A nanobody against the KH-like domain of Der

A tyrosine on a strand near the end of the target's chain has side chains from two nanobody loops gathered around it. The target is the KH-like domain of the GTPase Der from Ureaplasma urealyticum serovar 10. All complexes here are models, and all binding outcomes are predictions drawn from them rather than measurements.

The target: RKVATSLLNDVVIKANAFQEPPPFKGGRISISYVVQVQSQIPTFVLKCNNPKFLHFSYARYIENEIRKAFGFDSVPITLYWQDKN

The starting nanobody: EVQLVESGGGTVQPGGSLRLSCEVSGTFFRIDLMGWDRQAPGKQRELVATILSDGGTYYADSVKGRFAISRDKDKNTVYLEMNNLKPEDTAVYYCDVKYKTGPNSPSRNSWGQGTQVTVSS

Modelled complex:
């Protein structure tokens, strides 16, 4: 199932604003944007400042926010975090 | 250690075509996503196209309909067919791969060294 890119980004930006990422390995993750890859399993690529700053718990938080917003609670979804530079 | 080697860049006139290739070596992890980003002078790097191991794709709106991404599952090689090239496509094109080292691990990615594509008359 494909979701609108603008709605996807709105959900992720609001989730990030609601709960600030913890500092990890010398920095805080900063999300620039997200895209969806057309696949049988909903798959998302999140562009960020540096994936090394991503704490595991924050990755799960963002995943759960996407699940809630688009009704993926009972299906597998996959997130990939990529350095924007 | 993962190594990515891009090839196929060059200079073409507007409307021309190029085919980029990227060969990935040095890993025993399954590569989940392969793709291409680009960076024009003075601009931020942007995602151009990506392809999943199951064949699922993404294209940036600026290249949709003109570029086609494909991969050879047996060779860990990704291709980008670029058609109807425009001056704004001028950039260094970077191959990328994304993979996970375990079921609950955050994803990792690696970049190649880049190949220059120049579109000018």

Numbering runs sequentially along each chain, not by an antibody scheme. That tyrosine is the target's Y80, and the binder's CDR1 and CDR3 meet it while CDR2 lies along the target's V35 to S39. Each candidate makes its changes to the running best, initially the starting nanobody.

The binder's D32, in CDR1, hydrogen-bonds to the target's Y80, and T50, in CDR2, grazes V37. True or false: D32N with T50L is predicted to bind less tightly than the running best? True, and the model finds no reliable placement for it. Either the lost charge or the bulkier leucine could be responsible.

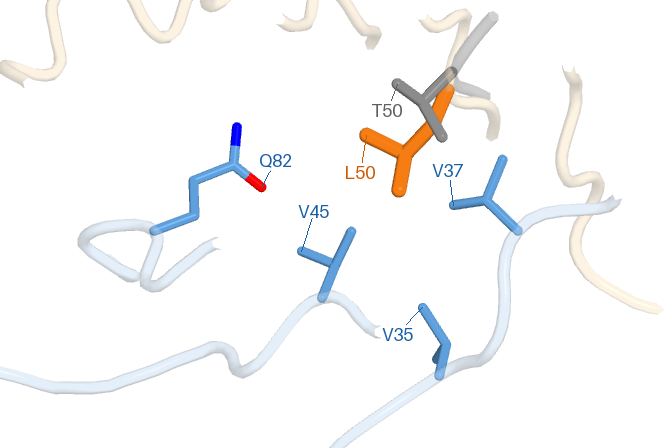
T50L near the target's V35, V37 and V45, with the old side chain gray, the new one orange and target residues blue. In every panel, a dashed line is a polar contact in that particular model; the text follows the consensus of the predictions, so the two can differ.

In CDR2, L52 rests against the target's V37, S39 and T43, and Y58 against V35 and V37. Does predicted binding survive L52I with Y58F intact? No, it weakens sharply, leaving no dependable pose. Both changes are conservative, so leucine's shape, tyrosine's hydroxyl or both may matter.

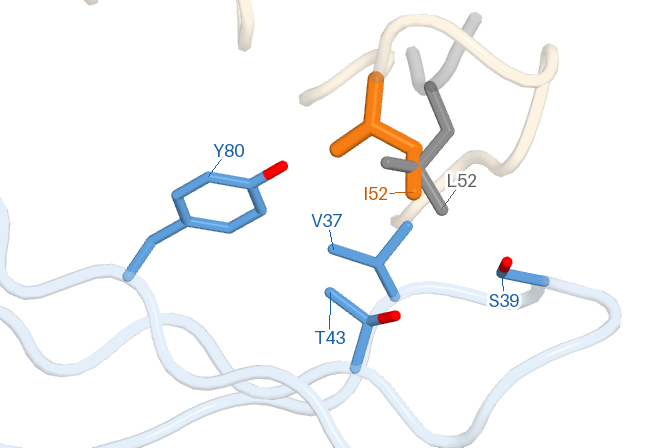
L52I beside the target's V37, S39 and T43.

The binder's G56, also in CDR2, only brushes the target's V37 and Q38. How would you characterise the impact of G56W on the modelled complex? It is greatly destabilised, with no settled arrangement. The loop probably needs glycine's small size or backbone freedom here.

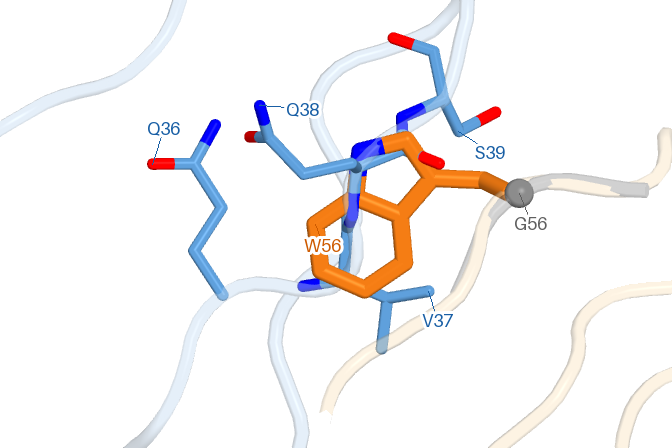
G56W, overlaid on the earlier pose, by the target's V37 and Q38.

What, is the predicted effect of D32P, replacing the aspartate that bonds to the target's Y80? Negative, and strongly so. The model cannot place this binder with confidence, perhaps because proline restricts the backbone and distorts CDR1.

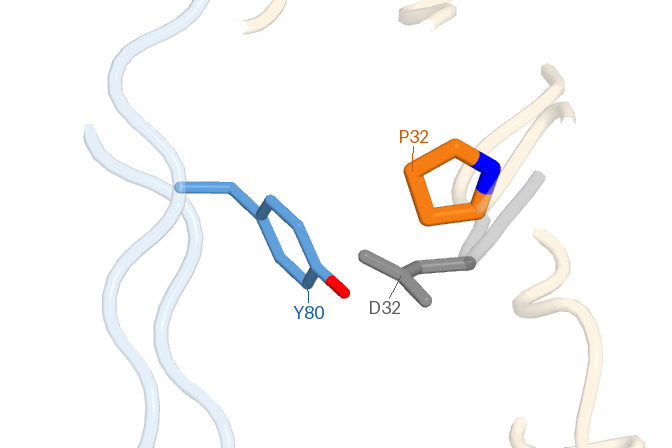
D32P next to the target's Y80.

In CDR3, N109 lies against the target's Q82. True or false: N109D loosens predicted binding? False; it binds more tightly in the model and becomes the running best. The aspartate keeps that contact and hydrogen-bonds to the backbone of the target's D83, plausibly because a carboxylate is a strong acceptor.

The interface also shifts. The binder's L47 gains a backbone hydrogen bond to the target's Y33, and its K98 trades a bond to Q82 for one to the W81 backbone. Its D32 stops bonding to Y80, and L33 leaves V37.

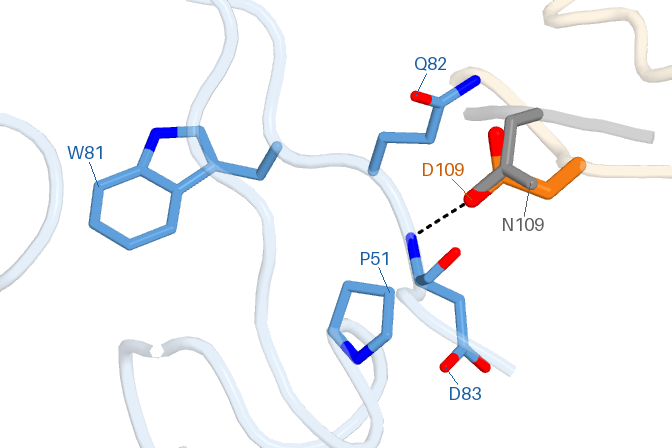
N109D near the target's Q82 and D83.

The binder's L52 now touches the target's V37, T43 and Y80. Does modelled binding come through L52Y intact? No, it falls steeply, and no trustworthy pose emerges. The ring is probably too large for the space leucine fills.

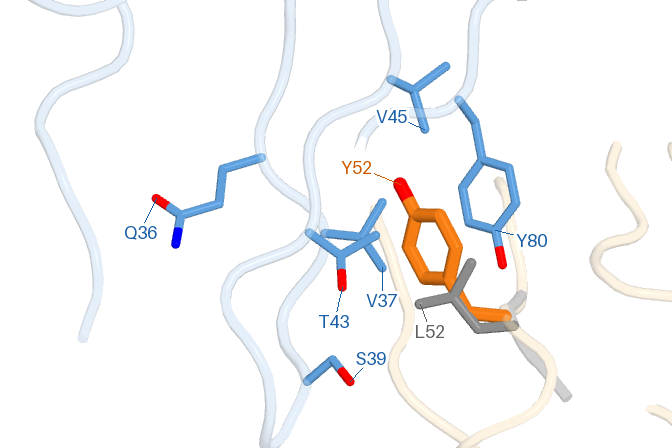
L52Y, overlaid on the earlier pose, among the target's V37, T43 and Y80.

The binder's L33, in CDR1, leans on the target's Y80, while Y58 covers V35 and V37. What do L33I and Y58L together do to the bound state? They are predicted to destabilise it badly, leaving its geometry uncertain. Greasiness alone seems insufficient at one or both positions.

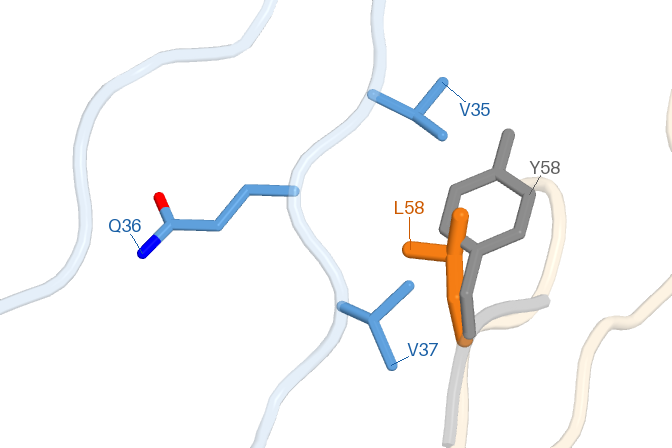
Y58L beside the target's V35 and V37.

G56L enlarges the glycine skimming the target's V37 and Q38, and Y58G removes the ring over V35 and V37. What is the predicted effect on binding? Negative, by a wide margin, with no convincing pose. Crowding at one position and a gap at the other could each contribute.

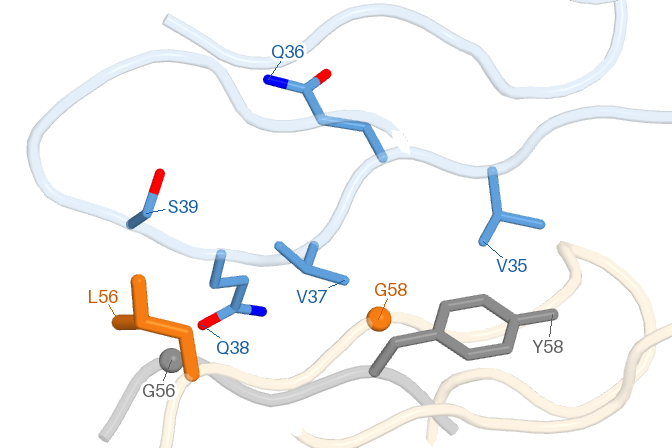
Y58G and G56L along the target's V35 to S39.

True or false: Y58D alone, replacing the ring on the target's V35 and V37, is expected to weaken binding? True, severely, and the model settles on no position for the binder. A short, charged side chain is likely a poor cover for two valines.

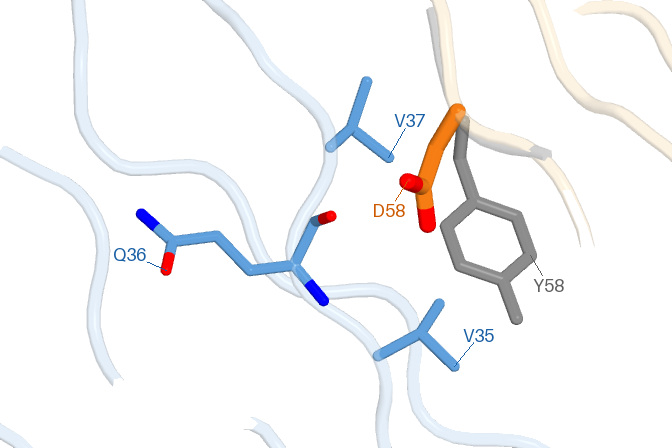
Y58D, overlaid on the earlier pose, by the target's V35 and V37.

In CDR2, D54 hydrogen-bonds to the target's S39, and G56 sits lightly by V37 and Q38. Does predicted binding hold up under D54Q with G56Y? No, it is far weaker, with no credible pose. Another ring replacing the glycine is suspect, though the longer glutamine may share the blame.

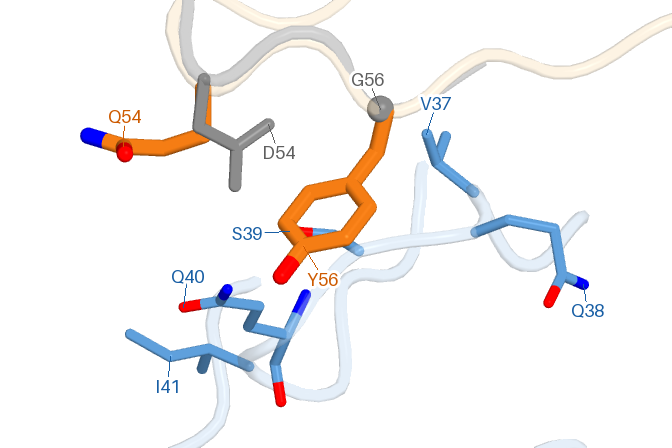
G56Y and D54Q, overlaid on the earlier pose, near the target's V37, Q38 and S39.

The binder's F29, in CDR1, has no lasting target contact, whereas D109 touches Q82 and bonds to the D83 backbone. How do F29R and D109H affect the modelled bound state? It is heavily destabilised and cannot be pinned down. Histidine may not sustain that bond, but losing the phenylalanine could also disturb CDR1.

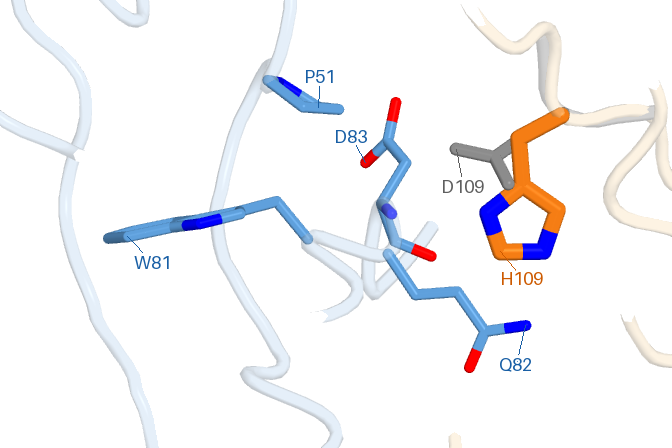
D109H, overlaid on the earlier pose, near the target's Q82 and D83.

D54N alters the binder's link to the target's S39. K98N shortens a CDR3 lysine that touches Y80 and Q82 and bonds to the W81 backbone. What is the pair's predicted effect? Positive, and large, making this the running best.

N54 keeps the bond to S39. N98 keeps the Y80 contact and W81 bond and adds a hydrogen bond to Q82, while the binder's D96 loses its own. A compact amide that both donates and accepts may suit this strand, but the credit cannot be divided between the changes.

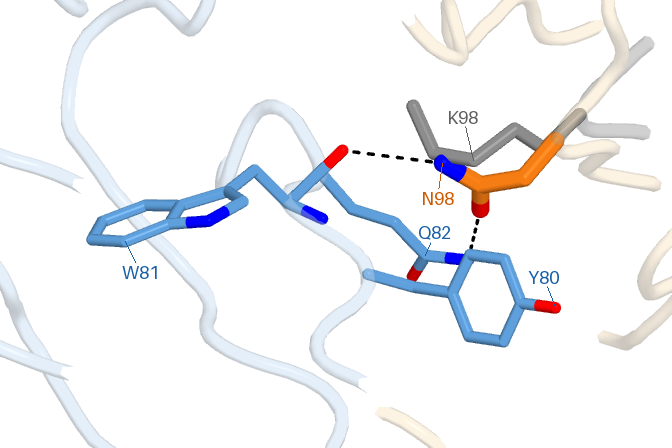
K98N against the target's Y80, W81 and Q82.

The binder's P106, in CDR3, makes no consistent target contact. True or false: P106Q lowers predicted affinity? False; it is roughly equal, and the running best stands. The glutamine just reaches the target's L54 and the binder's W111 meets D83, apparently adding little.

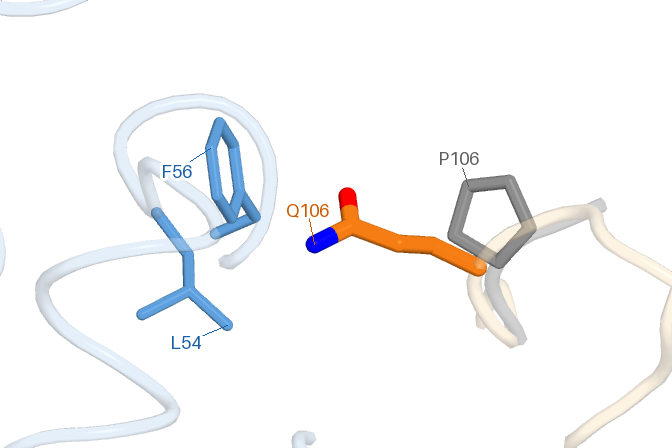
P106Q near the target's L54 and F56.

In CDR3, D96 now only grazes the target's K47 and Q82. Does predicted binding survive D96G combined with P106Q, at that free-standing proline? Yes, it improves, and both changes join the running best. G96 has no steady contact, Q106 brushes the target's L54, and the binder's W111 settles against Q82. Since P106Q alone was neutral, D96G probably drives the gain, perhaps by removing a poorly paired charge and making room.

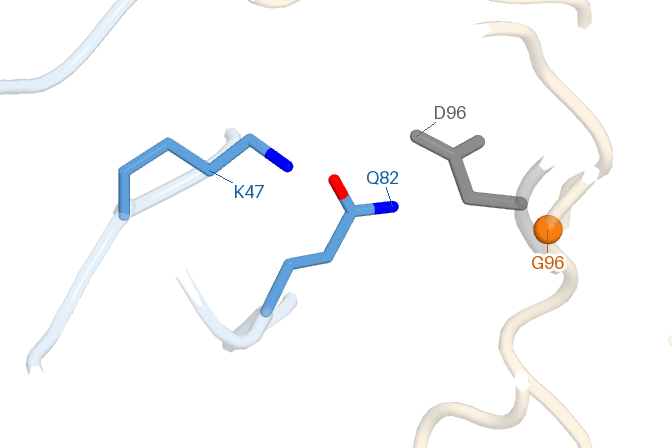
D96G near the target's K47 and Q82.

The binder's N98 touches the target's Y80 and bonds to Q82 and the W81 backbone. How would you describe the impact of N98F on the bound state? It is strongly destabilised in the model. The ring contacts Y80 and W81 but makes neither hydrogen bond, which likely costs more than the packing returns. The binder's D109 also ends up near the like-charged D83, and its L47 loses contact with the target's K47.

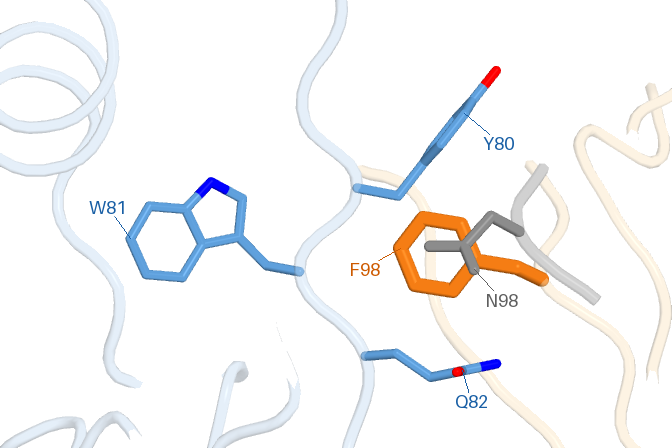
N98F against the target's Y80, W81 and Q82.

The binder's L52 sits on the target's V37 and T43, and S107, in CDR3, on Y80. What do L52Q and S107Y do to predicted binding? Negative, markedly, with no reliable pose. Glutamine brings polarity to a largely nonpolar contact, and tyrosine may crowd Y80; either could explain it.

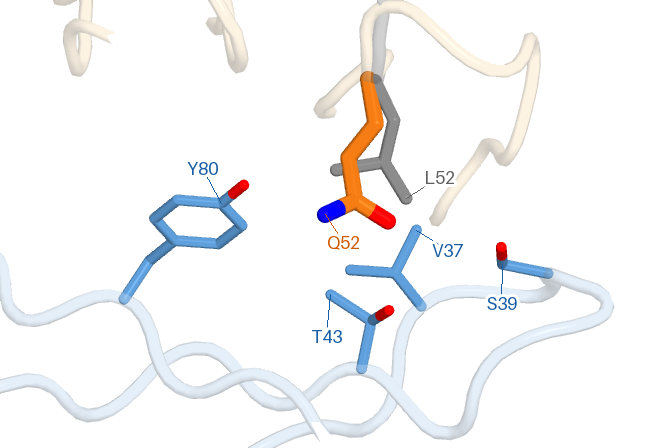
L52Q, overlaid on the earlier pose, by the target's V37 and T43.

L52M changes the binder's contact with the target's V37 and T43, and Y58K its contact with V35 and V37. True or false: the pair is predicted to bind less tightly? True, much less, and its placement is uncertain. Flexible chains, one of them charged, probably cannot reproduce the fit of leucine and tyrosine.

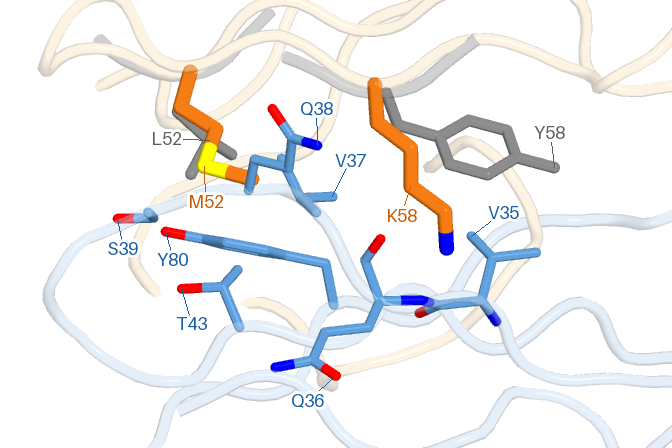
L52M and Y58K, overlaid on the earlier pose, near the target's V35, V37 and T43.

Does modelled binding withstand L52Y, at the leucine on the target's V37 and T43, together with G56P, at the glycine beside V37 and Q38? No, it weakens greatly, without a dependable pose. L52Y was already damaging alone, so proline's share is unknown.

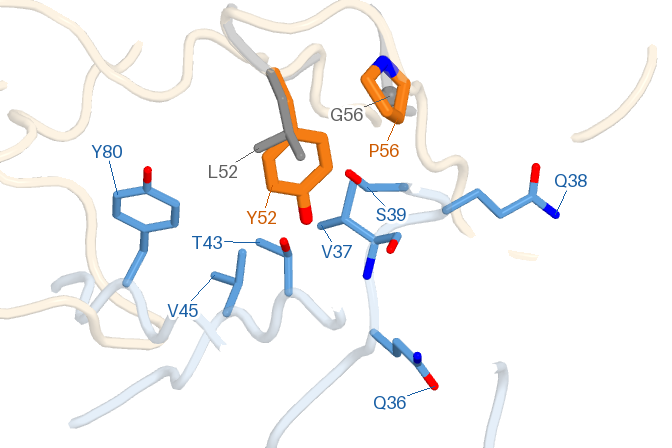
L52Y and G56P, overlaid on the earlier pose, near the target's V37, Q38 and T43.

The best design overall carries D54N, D96G, K98N, P106Q and N109D. It has a confidently modelled interface and is predicted to bind far better than the start.

Its sequence: EVQLVESGGGTVQPGGSLRLSCEVSGTFFRIDLMGWDRQAPGKQRELVATILSNGGTYYADSVKGRFAISRDKDKNTVYLEMNNLKPEDTAVYYCGVNYKTGPNSQSRDSWGQGTQVTVSS

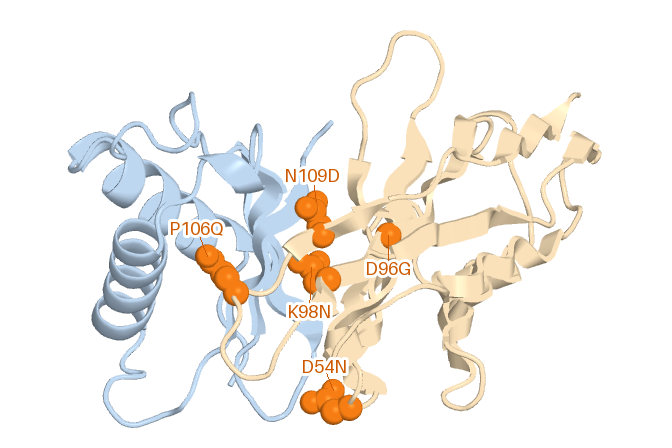
The final complex, target pale blue and binder pale orange, with the changed side chains as orange spheres.

Along the target's Y80 to D83, the predictions favor compact hydrogen-bonding side chains: asparagine at binder position 98 and aspartate at 109, with D32, L33 and S107 around Y80 and W111 against Q82. Glycine appears preferable to aspartate at 96, while 106 accepts proline or glutamine.

Over the target's V35, V37 and T43, they favor keeping the binder's L52, G56 and Y58, since every candidate altering them fared far worse, though often with a second change. Aspartate or asparagine at 54 reaches the target's S39. The binder's T57 backbone bond to Q38 and D37 salt bridge to K47 are present at both start and finish, but untested. The models argue against bulk at 52 or 56, an acid at 58, proline at 32 and a nonpolar ring at 98.